The target is 4a-hydroxytetrahydrobiopterin dehydratase from Paraperlucidibaca. The site is a largely helical surface mixing charged, polar and hydrophobic side chains. The binder is a nanobody, with residues numbered sequentially along each chain.

Target sequence: MNTLWPQWQTRDDGLHIAMGFANFDAVQGFVTELMAWAQRNDHHPEVSFGYAQATVRWFSHDAGAITERDQRAARATQQLMTTWGATVS

Starting nanobody: QVQLVESGGGLVQVGGSLRLSCVVSGSISDIYLLGWYRQAPGKRREMVADIFDEDLIDYAGSVKGRFTISRDNAKKTSYLQMNNVKPEDTGVYYCRLSSRGLYWGQGTQVTVSS

Structure prediction before any mutation:
């Protein structure tokens, strides 16, 4: 239950994942719920999205590193990806 | 189609407890987000609790420690256990499901009386 998908990429500046969606309604749903999650948890991602794709990066700037907050956020992100039908890139 | 039916609302005294249920019917994917939202008169609908699974649960700060969300996947049911209720908890409670779309129930009234 706590495992991150292997498609998460660990880089110097955080945990990254890229994804595609069937349409913009799905992109909008995903991004909206991700932003709501971020605000509730006081931890905010970098997000890029277009008509049918998105990328998400989690990083803990106060720590200058990837922390458990980022790991938990990545798990929430992949669950939201599933609920909105995202396909990992 | 997907339908959400809430039950268990009613009148409860300050400091008391109430348990809400939400039954999901229809065809949905294997993985979905279940949640509870509430709306007081003249206020925006606000999140109360969301559950993906037992390891990934979120609560609004105002209810953390007092409310517990759970789910029974076999029955496609979400539960909200409301303990130590306060006047601020009064409102219409809506079940919400995210599964390639957003689905809402009709709501169940909770009224906290002194």

All structures and binding changes here are a computer model's predictions, not observations. Each mutant is built on and compared with the current lead, initially the starting design, which has no reliable pose. Swaps always refer to the binder.

## Mutant 1

What do F52P in CDR2 and S98A in CDR3 do?

Prediction: The mutant ranks worse. It gives up an aromatic ring and a hydroxyl, but neither design docks convincingly, so contacts cannot explain why.

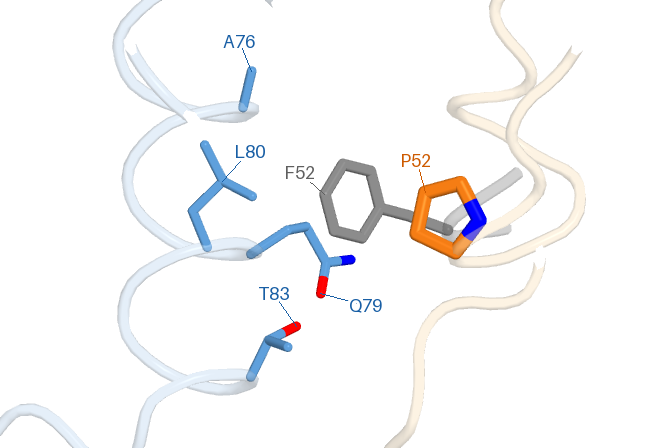
F52P beside target Ala76, Gln79, Leu80 and Thr83, with old side chains gray, new ones orange and target residues blue. Here and below, any dashes link polar atoms that lie close in one sampled model; only those that persist from model to model count as bonds in the text.

## Mutant 2

How does I31L in CDR1 fare with D50G in CDR2?

Prediction: The pair is inferior by the score. One swap reshapes a hydrophobic side chain and the other removes a charge, again with no dependable pose to interpret.

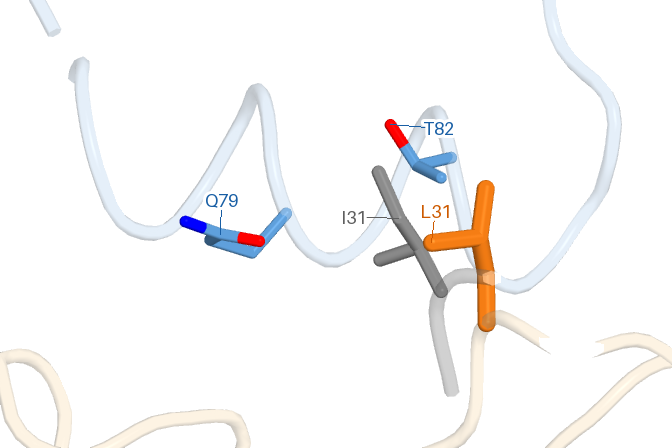
I31L near target Gln79 and Thr82.

## Mutant 3

What follows from L56F in CDR2 and L102I in CDR3?

Prediction: The mutant ranks higher and becomes the current lead. A credible pose emerges, with binder Phe56 against target Ala76 and Gln79, and binder Ile102 against target Trp84. A flat ring plausibly suits the exposed surface around a small alanine, though either swap could be responsible.

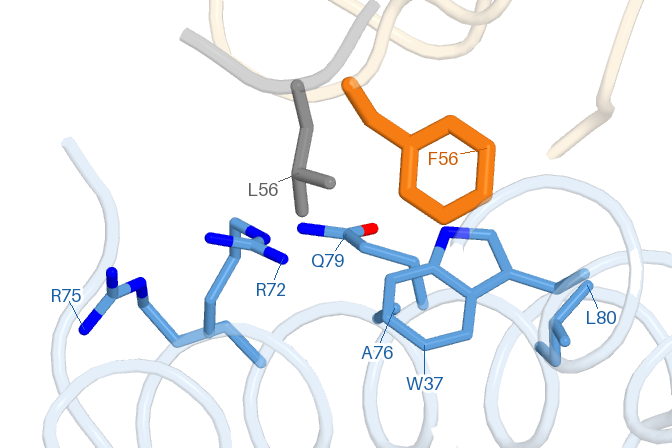
L56F with target Trp37, Ala76, Gln79 and their neighbors.

## Mutant 4

What happens with L33I and L34M in CDR1, plus D58N in CDR2?

Prediction: The mutant ranks far lower and loses its defined pose. In the current lead, Leu33 only grazes the target, Leu34 makes no lasting contact, and Asp58 forms a salt bridge with target Arg40. Neutral asparagine cannot form that bridge, which may contribute.

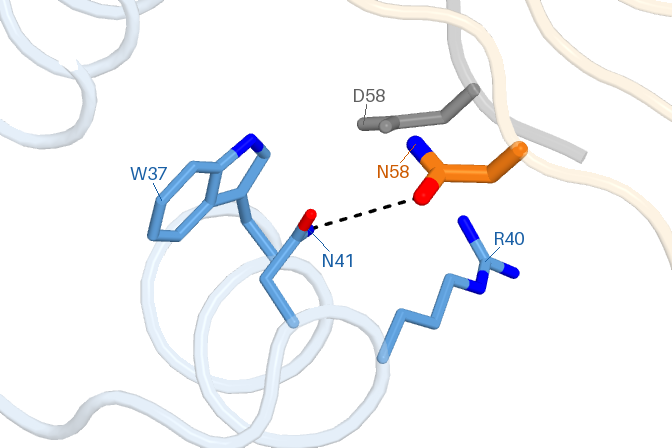
D58N near target Trp37, Arg40 and Asn41.

## Mutant 5

How do D55S, F56Q and S98Y affect the design?

Prediction: They are strongly deleterious, leaving no trustworthy pose. Binder Asp55 had touched target Met1 and hydrogen-bonded to its backbone, Phe56 had covered target Ala76, and Ser98 had hydrogen-bonded to target Glu33. Losing the ring or crowding the serine's place could each matter.

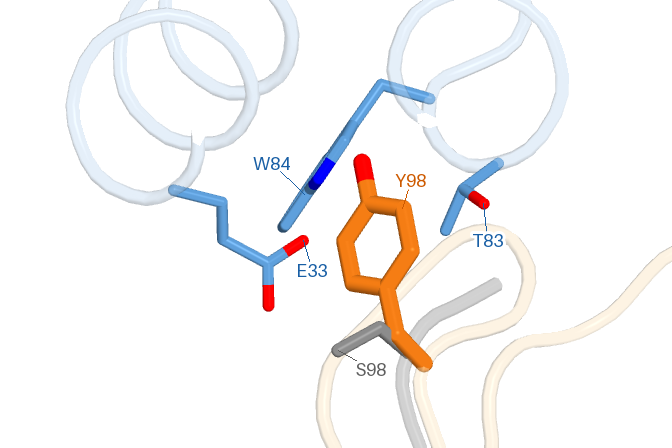
S98Y laid onto the earlier pose, near target Glu33, Thr83 and Trp84.

## Mutant 6

What about I31Y, D55N and F56Q?

Prediction: Modelled affinity decreases, and the pose is uncertain. The swaps alter binder residues that met target Thr82, Met1 and Ala76, respectively. Both mutants with Gln56 fall behind, hinting that a polar amide replaces the ring poorly, though F56Q is never tested alone.

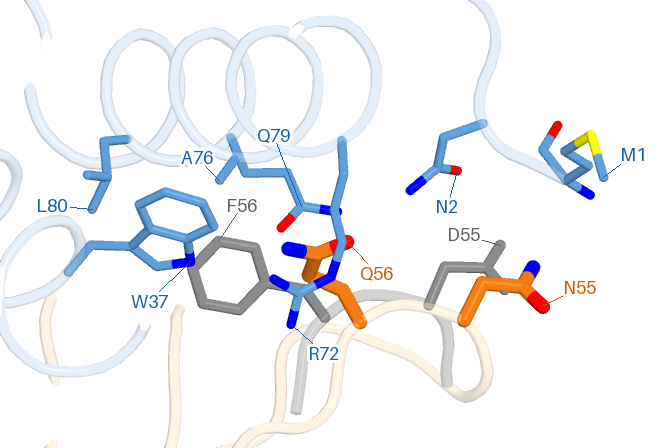
F56Q and D55N with target Met1, Trp37, Ala76 and Gln79.

## Mutant 7

What is the effect of L33D with D55F?

Prediction: This mutant is far inferior by the score and has no settled pose. Binder Leu33 had brushed target Glu33, Leu80 and Thr83, so aspartate would bring charge near both an acid and a hydrophobic side chain. Phe55, meanwhile, lacks the polar group Asp55 offered target Met1.

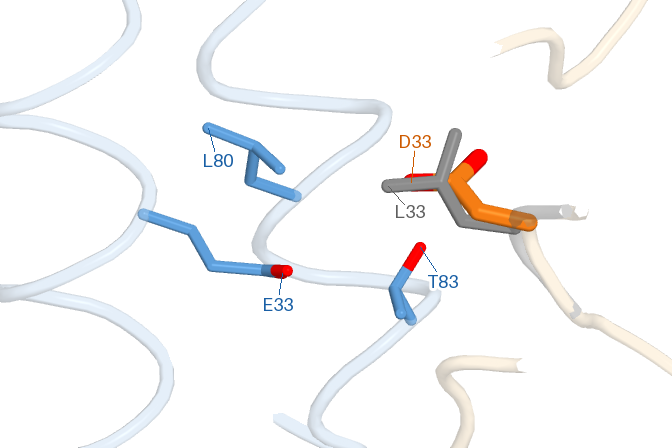
L33D laid onto the earlier pose, near target Glu33, Leu80 and Thr83.

## Mutant 8

What does L33I do alone?

Prediction: The swap is beneficial, giving a new lead. Where leucine made glancing contact, binder Ile33 rests against target Thr83, perhaps because it branches closer to the backbone.

Other contacts shift too. Binder Phe52 gains target Trp37, while Phe56 trades Gln79 for Arg72 and Arg75. Binder Asp58 loses its bridge to target Arg40.

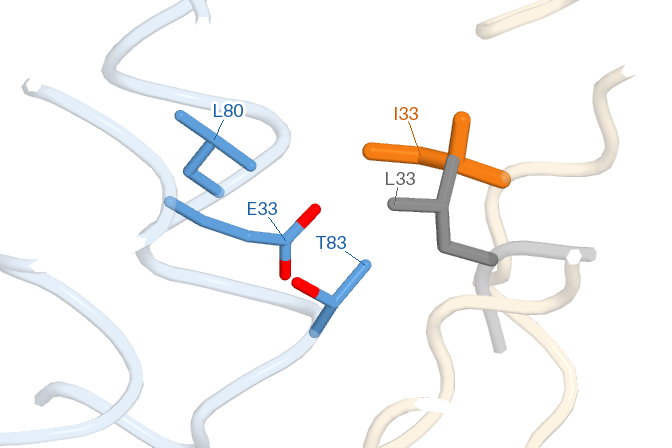
L33I beside target Glu33, Leu80 and Thr83.

## Mutant 9

And D58N alone?

Prediction: Computed affinity decreases sharply, and no reliable pose remains. In the current lead, Asp58 hydrogen-bonds to target Trp37 and forms a salt bridge with Arg72. Asparagine is similar in shape but uncharged, so this particular design appears to depend on that acid.

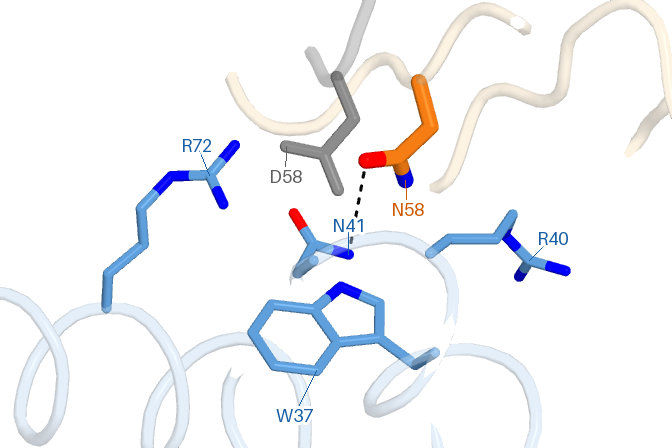
D58N with target Trp37, Arg40, Asn41 and Arg72.

## Mutant 10

How does the binder respond to F52W, F56W and G101Y?

Prediction: It ranks much worse, with no clear docking. Binder Phe52 had nestled against target Trp37, Ala76 and Gln79, and Phe56 against Arg72, Arg75 and Ala76. Gly101 had only skimmed target Trp84. Two tryptophans may overfill the space around Ala76, although the tyrosine could also be at fault.

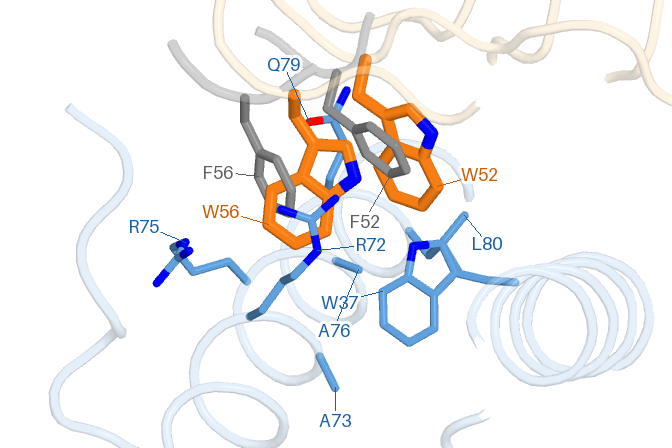
F52W and F56W near target Trp37, Arg72, Ala76 and Gln79.

## Mutant 11

What comes of L34M, R100F and G101K?

Prediction: The mutant ranks better and takes over as the current lead. Binder Phe100 keeps arginine's backbone-to-backbone hydrogen bond with target Thr83 and also lies against Thr83, Trp84 and Gly85. Met34 stays off the interface, and Lys101 hardly reaches target Trp84.

Elsewhere, binder Ile31 gains target Thr83, and Asp53 hydrogen-bonds to target Gln79. The added packing may help, but no swap is isolated.

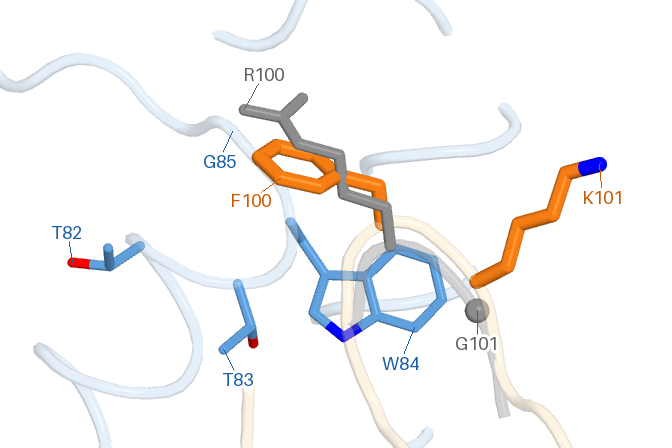
R100F and G101K beside target Thr83, Trp84 and Gly85.

## Mutant 12

Where do I33W, S98M and F100W leave the design?

Prediction: It ranks far lower, despite new contacts. Binder Trp33 adds target Leu80 and a hydrogen bond to Thr83. Met98 touches target Glu33, Thr83 and Trp84 but lacks serine's hydrogen bond to Glu33. Trp100 keeps the backbone bond, yet packs only against Gly85.

Binder Phe52 also loses target Trp37 and Leu80, and Asp53 loses Gln79. The extra bulk may disturb the neighboring fit.

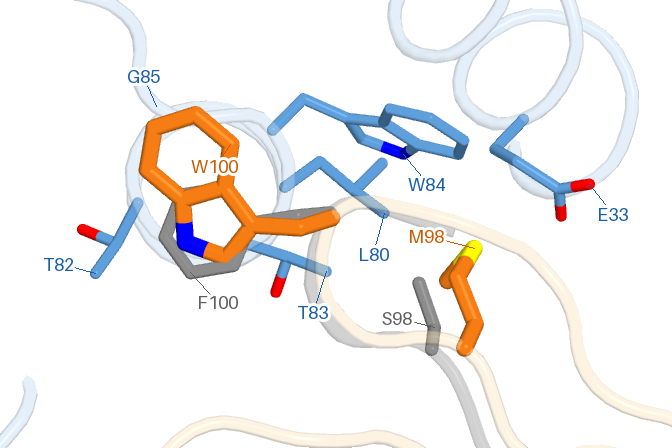
F100W and S98M with target Glu33, Thr83, Trp84 and Gly85.

## Mutant 13

What do D55W, F56H and F100Y bring?

Prediction: The combination is highly deleterious, and the pose becomes unreliable. Binder Asp55 had only lightly touched target Met1 and Arg75, whereas Phe56 and Phe100 were packed against the target. Both rings become more polar and a bulky one replaces the acid, so the cause is unresolved.

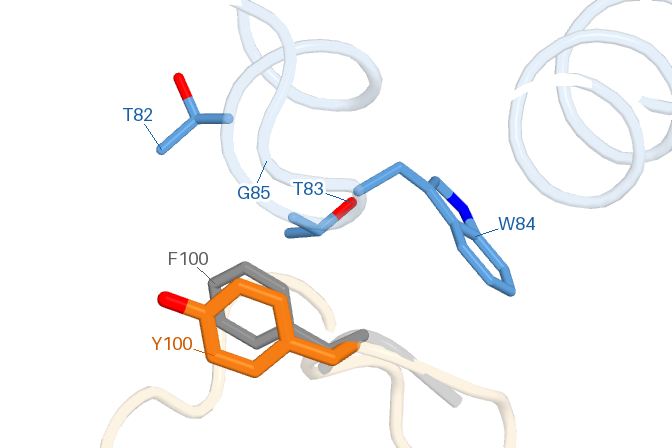
F100Y laid onto the earlier pose, near target Thr83, Trp84 and Gly85.

## Mutant 14

How do I33V, F56L and F100R compare?

Prediction: Modelled affinity decreases greatly. The shorter binder Val33 merely grazes target Thr83. Leu56 keeps phenylalanine's partners with less surface to offer, and Arg100 retains the backbone bond but stops packing against Thr83.

Binder Asp58 gains target Arg40 and Asn41, while Ile31 loses Thr83 and Asp53 loses Gln79. Thinner hydrophobic packing is a plausible cause.

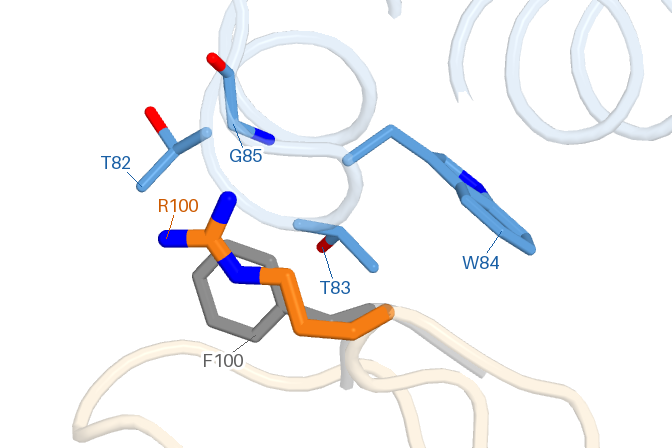
F100R near target Thr82, Thr83, Trp84 and Gly85.

## Mutant 15

What results from D55E, D58N and S99L?

Prediction: The mutant is superior by the score and becomes the current lead. Longer than aspartate, binder Glu55 forms a salt bridge with target Arg75, packs against Met1 and makes a backbone hydrogen bond to Arg72. Asn58 exchanges aspartate's bonds to target Trp37 and Arg72 for packing against Arg40 and a hydrogen bond to Asn41. Leu99, like serine, scarcely touches Thr83.

Binder Phe56 gains target Trp37 and Gln79, although Ile31 and Phe100 lose packing against Thr83, and Ile57 loses a backbone bond to Arg72. D58N is costly alone in an earlier lead, so the new salt bridge may compensate here.

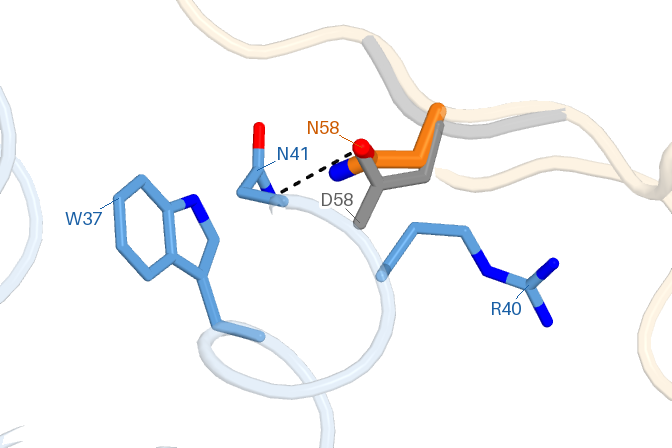
D58N with the old binder laid onto the new pose, near target Trp37, Arg40 and Asn41.

## Mutant 16

What changes with E54A and F100R?

Prediction: The pair is neutral, so the current lead stays. Binder position 54 has no persistent contact either way. Arg100 matches phenylalanine's backbone bond to target Thr83 and its packing against Trp84 and Gly85, suggesting that the ring is dispensable here.

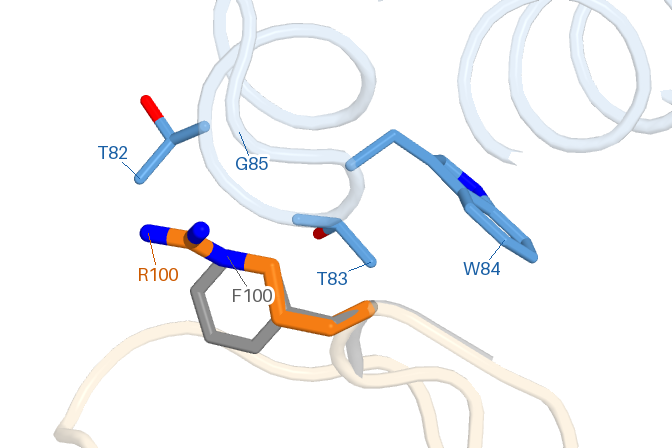
F100R alongside target Thr83, Trp84 and Gly85.

## What the target wants

Mutant 15 is the best design overall, carrying L33I, L34M, D55E, L56F, D58N, S99L, R100F, G101K and L102I. It ranks far higher than the start, with moderate confidence in its predicted interface.

Final nanobody: QVQLVESGGGLVQVGGSLRLSCVVSGSISDIYIMGWYRQAPGKRREMVADIFDEEFINYAGSVKGRFTISRDNAKKTSYLQMNNVKPEDTGVYYCRLSLFKIYWGQGTQVTVSS

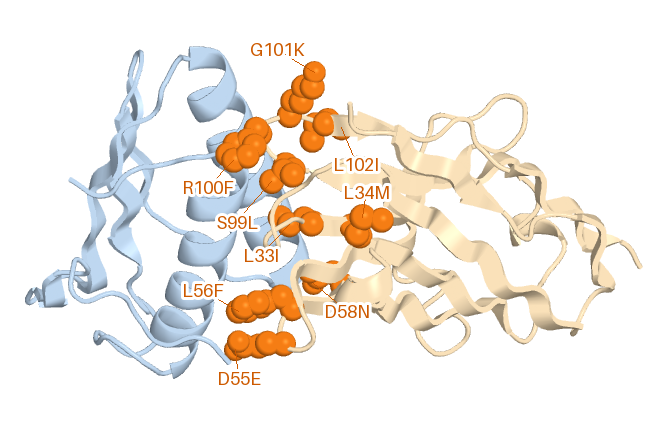
The final complex, with the target pale blue, the binder pale orange and changed side chains as orange spheres.

The predictions favor a hydrophobic center: binder Phe52 and Phe56 over the target patch from Trp37 to Ala76, Gln79 and Leu80, Ile33 against Leu80 and Thr83, and Ile102 against Trp84. Position 100 contributes a backbone bond with either phenylalanine or arginine.

Around this center, they favor complementary polar groups: binder Glu55 for target Arg75, Asp53 for Gln79, and Arg96 and Ser98 for Glu33. Position 58 takes aspartate, with asparagine favored only alongside Glu55 and Leu99.

The predictions discourage neutralizing Asp58 alone. On the weaker evidence of combined swaps, they also disfavor charge at 33, smaller or polar replacements for Phe56, and bulkier side chains at 33, 52, 55, 56 and 98.